The target is intraflagellar transport protein 25 homolog.

Target sequence: MTDSSFSSLDAKVVLASSSDESHPPENIVDGNINTFWMSTGMFPQEFIIRFPEPTTISALTVDSYNVKKLKIEKNISQSASQFESVTEKEFESTEGHLQTNAISLNPGSATHLRFIITSGYDHFVSVHKVSIKK

Starting nanobody, numbered sequentially along the chain: QWQLVESGGGLVQAGGSLRLSCTASGFTFSDYMNGWYRQTAGNEREWVAFILLDGSLKYADSVKGRFTISRDNAKNTVYLQMNSLKPEDTAVYYCATKLDIHTSRYSWGQGTPVTVSS

All structures and binding outcomes here are computed predictions, and none has been measured.

What happens with K58->I, in the binder's CDR2?

Prediction: The variant is predicted to bind better and becomes the running best. K58 lay against target T40, whereas I58 meets target M38 and F124, and binder W47 gains contact with target T40 and F124. A branched hydrocarbon probably suits the nonpolar methionine and phenylalanine better than a charged lysine does.

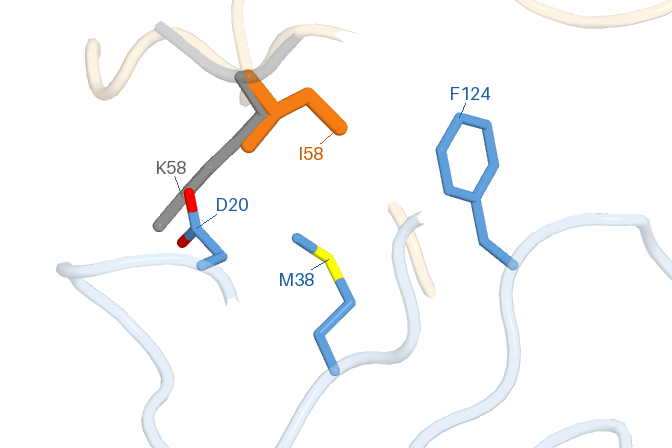
K58->I near target D20, M38 and F124, with the old binder laid onto the new pose (old side chain gray, new one orange, target residues blue). Dashes in these pictures mark polar contacts in a single prediction; the text follows the consensus of the predictions, so the two can differ.

How does the binder respond to D54->N/Y106->L, in CDR2 and CDR3?

Prediction: It is expected to bind far worse, and neither substitution is kept. Binder D54 only grazed target H23, while Y106 rested against target D122 and hydrogen-bonded to it. Leucine cannot make that bond, a plausible cost, but the variant has no reliable modelled placement and this trial cannot separate the two changes.

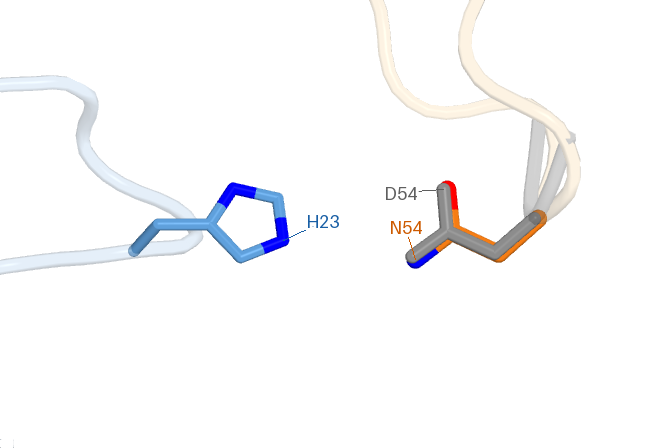
D54->N beside target H23, with the variant laid onto the earlier design's pose.

What does S104->H do in CDR3?

Prediction: Binding is predicted to be worse, so serine stays. S104 hydrogen-bonded to target E95 through both backbone and side chain, and touched target D122. Histidine lies against target Y121 and D122 with neither bond, suggesting that added bulk does not replace a well-placed hydroxyl.

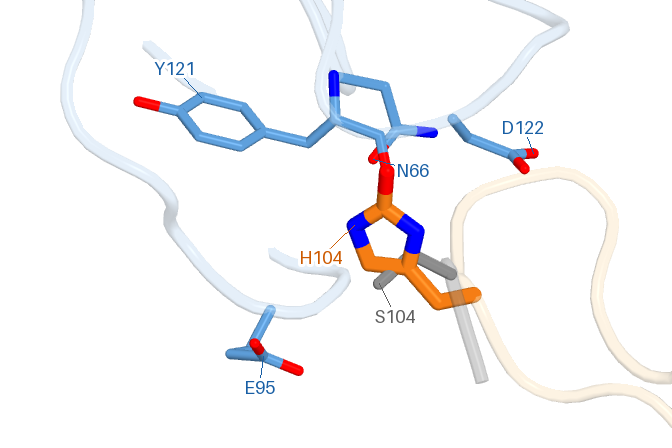
S104->H among target N66, E95, Y121 and D122.

What if the CDR3 substitution is I101->V?

Prediction: Predicted binding is about the same, and the running best keeps isoleucine. Valine, one carbon smaller, still touches target F36 and M38 but no longer reaches F124. That particular contact seems to contribute little.

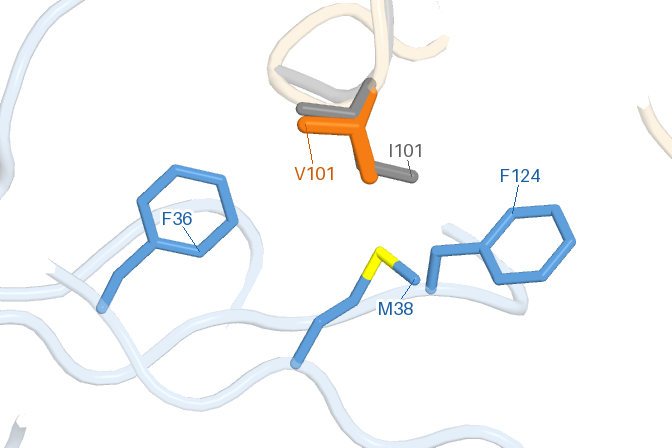
I101->V with target F36, M38 and F124.

How does S104->Y fare?

Prediction: This variant is predicted to bind worse and is set aside. It cannot be placed on the target with confidence, so its contacts are unknown. Tyrosine carries its hydroxyl much farther out than serine, and both rings tried here may be too large to preserve the bonds to target E95.

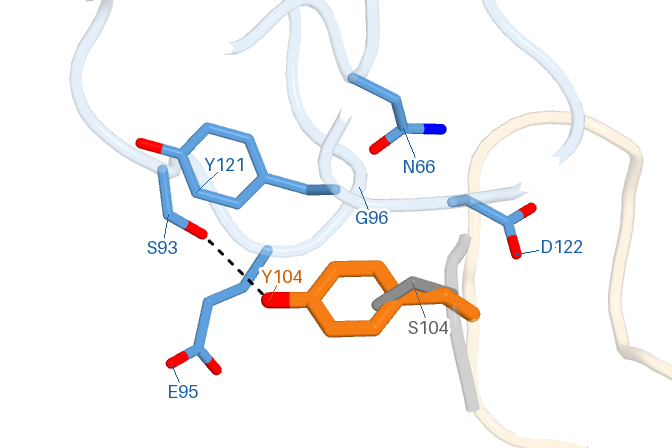
S104->Y with nearby target residues, including E95, Y121 and D122.

What comes of I58->K/K98->H, in CDR2 and CDR3?

Prediction: Far worse binding is predicted, leaving the running best unchanged. Binder I58 touched target M38 and F124, and K98 formed a salt bridge with target D122; no dependable arrangement emerges for the variant. The pair undoes the first trial's gain, and the shorter, mostly neutral histidine probably gives up the salt bridge too, though its share is not isolated.

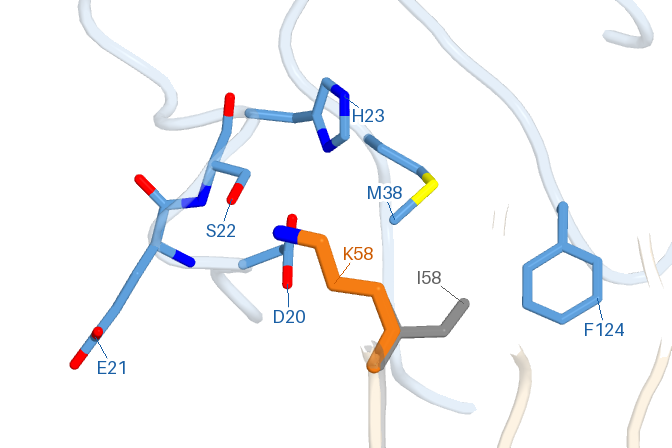
I58->K near target residues including M38 and F124, with the variant laid onto the earlier design's pose.

What does D54->N do by itself?

Prediction: The design is predicted to bind far better and becomes the running best. Where aspartate only brushed target H23, asparagine hydrogen-bonds to target D20. A neutral amide beside the target's acidic D20 and E21 likely relieves repulsion while supplying a hydrogen-bond donor. The interface also shifts: binder M33, W47 and L52 gain contact with target M38, M42 and D20, respectively, while binder Y37 lets go of target H123. In hindsight, the second trial's loss points to Y106->L.

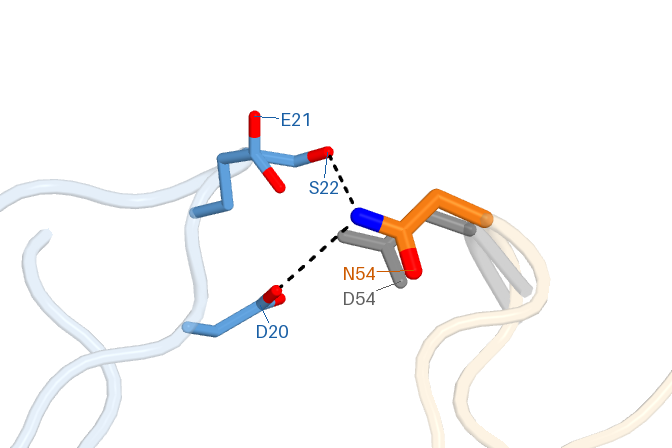
D54->N near target D20, E21 and S22, with the old binder laid onto the new pose.

What is the effect of S56->K/R105->K, in CDR2 and CDR3?

Prediction: The pair is predicted to bind better, and both substitutions join the running best. Binder S56 hardly reached target E21, but K56 hydrogen-bonds to the backbone of target S19. K105 settles against target E95, which arginine only skimmed. Binder T103 also gains a bond to that glutamate, and I101 reaches target H23. Lysines plausibly suit these acidic loops, although neither can be credited alone.

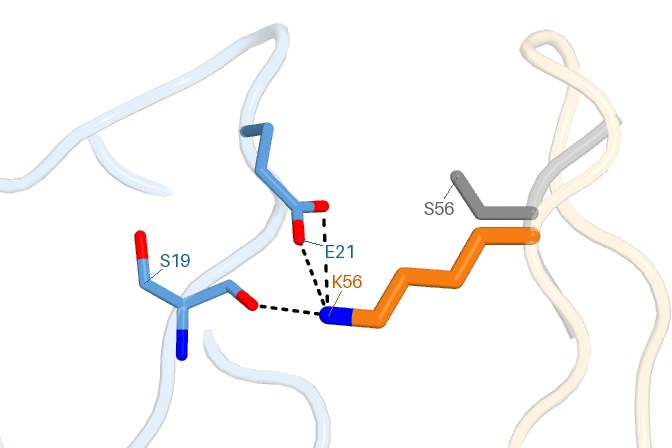
S56->K with target S19 and E21.

Where does M33->V/H102->F, in CDR1 and CDR3, lead?

Prediction: It leads to worse predicted binding and is not carried forward. Binder V33 keeps methionine's contact with target F124 but loses M38. F102 retains histidine's contacts with target F36, Y65 and N66, adding H128 and a backbone bond to G96. Meanwhile, binder K56 loses target S19, and I101 moves from target H23 and F36 to F124. The losses may outweigh the gains, but the two substitutions are entangled.

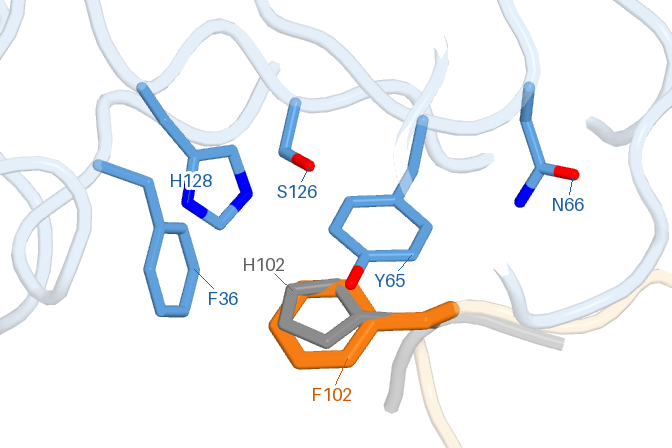
H102->F among target F36, Y65, N66, S126 and H128.

How does CDR3 respond to I101->Y?

Prediction: The variant is predicted to bind far worse, so I101 remains. Tyrosine touches the same target residues, H23, F36 and M38, so its own contacts do not explain the drop. Elsewhere, binder T103 and the S104 backbone lose their bonds to target E95, and binder L52 leaves target F124. The larger ring may fit only by displacing other parts of the binder.

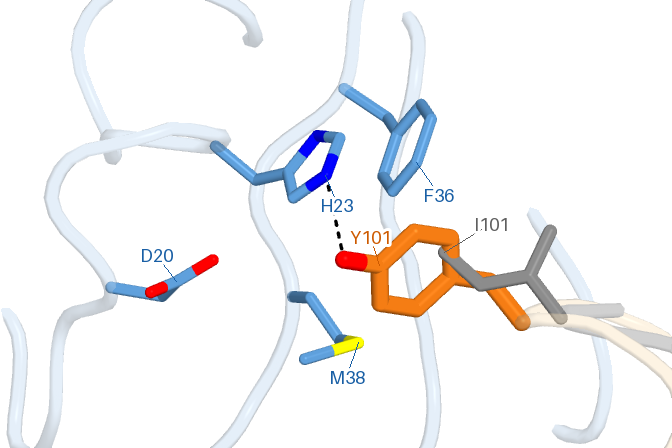
I101->Y with target D20, H23, F36 and M38.

What about M33->V alone?

Prediction: Modelled binding is far worse, and methionine is retained. M33 spanned target M38 and F124, while the valine variant finds no trustworthy placement. A short, branched side chain may lack the reach for this patch. The milder loss alongside H102->F suggests that the cost depends on the rest of the binder.

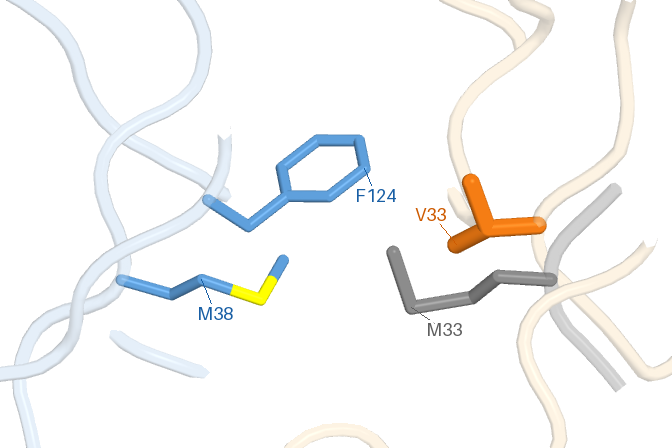
M33->V beside target M38 and F124.

What follows from T103->V in CDR3?

Prediction: The design is expected to bind worse, and threonine stays. Valine has a similar shape but no hydroxyl, and it touches target G96 instead of bonding to E95. Binder S104 switches its bonds from that glutamate to target D122 and the Y121 backbone, and binder K105 loses the glutamate too. The threonine hydroxyl seems to help hold this whole stretch in place.

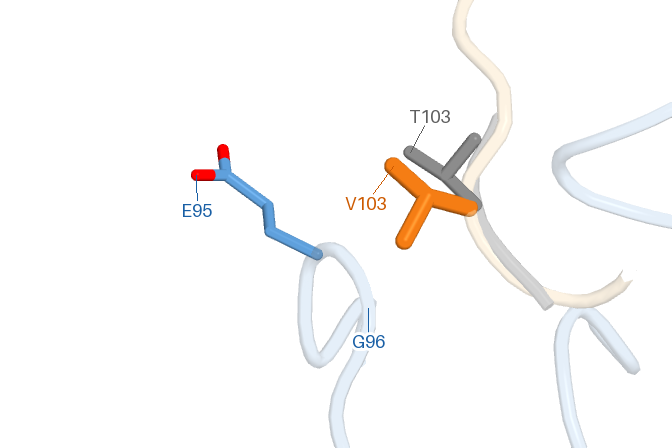
T103->V with target E95 and G96.

How does L52->M, in CDR2, compare with the running best?

Prediction: It is predicted to bind far worse and is dropped. Leucine contacted target D20, M38 and F124; methionine keeps only F124 and picks up T40. Both side chains are hydrophobic, so leucine's branched shape is probably what matters.

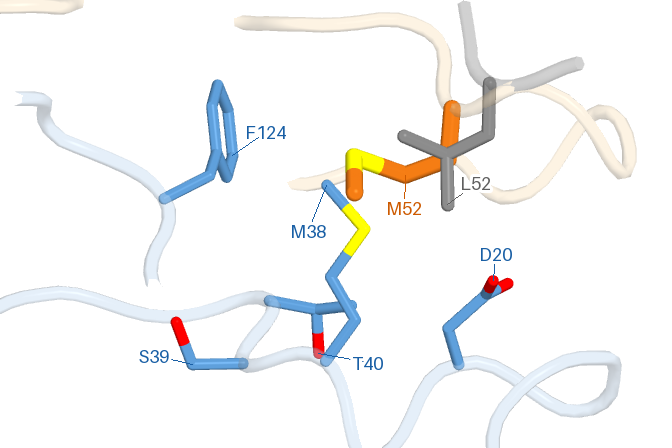
L52->M among target D20, M38, S39, T40 and F124.

What happens with the combination M33->V/I101->Y?

Prediction: Worse binding is predicted, and the running best stands. Binder position 33 loses target M38, while position 101 keeps that contact but trades target H23 and F36 for F124. Hydrogen bonds to target S19 and E95 are lost as well. The decline is smaller than for either substitution alone, which the contacts do not explain.

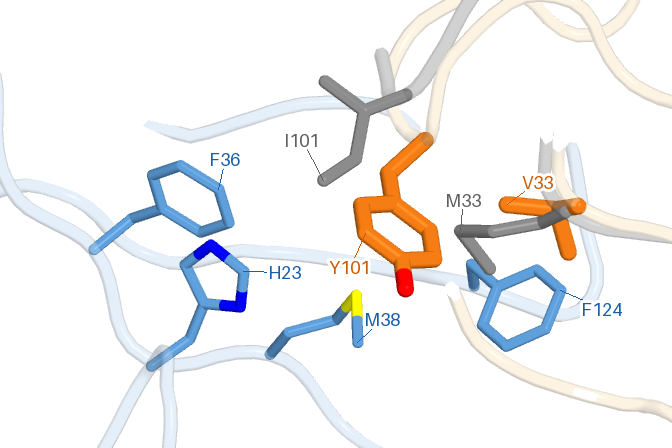
M33->V/I101->Y with target H23, F36, M38 and F124.

What does I58->S do in CDR2?

Prediction: This design is predicted to bind far worse, so isoleucine is kept. In the running best, I58 rests against target T40 and F124. Serine instead hydrogen-bonds to the target's T40 backbone, while binder N54 and K56 lose their bonds to target S22 and S19. The new bond apparently cannot repay the lost nonpolar contact and the disturbance along CDR2.

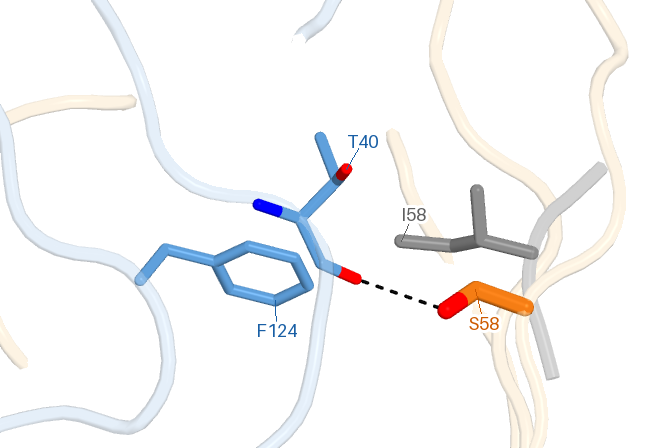
I58->S beside target T40 and F124.

The overall best design carries D54->N/S56->K/K58->I/R105->K. It is predicted to bind far better than the starting nanobody, with moderate confidence in its modelled interface.

Final sequence: QWQLVESGGGLVQAGGSLRLSCTASGFTFSDYMNGWYRQTAGNEREWVAFILLNGKLIYADSVKGRFTISRDNAKNTVYLQMNSLKPEDTAVYYCATKLDIHTSKYSWGQGTPVTVSS

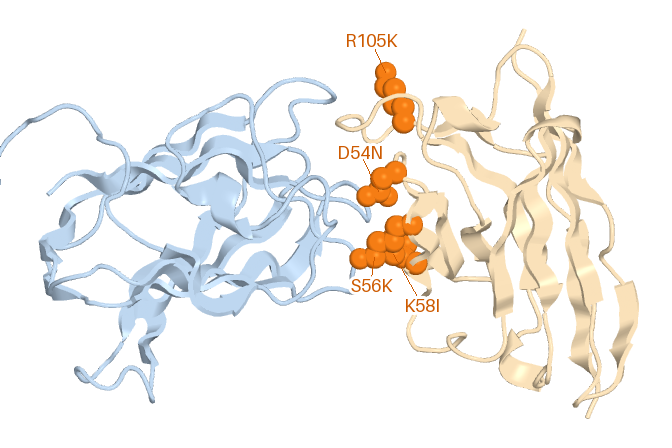
The whole final complex, with the target pale blue, the binder pale orange and the side chains that differ from the start as orange spheres.

Against this target, the predictions favor closely fitted hydrophobic side chains around its F36, M38 and F124. On the binder, that means a long methionine at 33, leucine at 52, isoleucine at 58, and isoleucine or perhaps valine at 101. Binder W47, F50 and H102 add further contacts, though none is tested alone.

Around that patch, the predictions favor polar partners for the target's acidic loops. A neutral amide at binder 54, facing target D20 and S22, gives the clearest gain. Small hydroxyl-bearing residues at binder 103 and 104 engage target E95, and lysines at 56 and 105 help as a pair. Binder K98 and Y106 appear worth keeping for target D122, though the evidence comes from paired substitutions.

The predictions disfavor a negative charge at binder 54, bulky rings at 101 or 104, lysine or serine at 58, and loss of the hydroxyl at 103. Even mild-looking hydrophobic swaps, valine at 33 or methionine at 52, are best avoided, since the modelled interface seems to depend on shape as well as chemistry.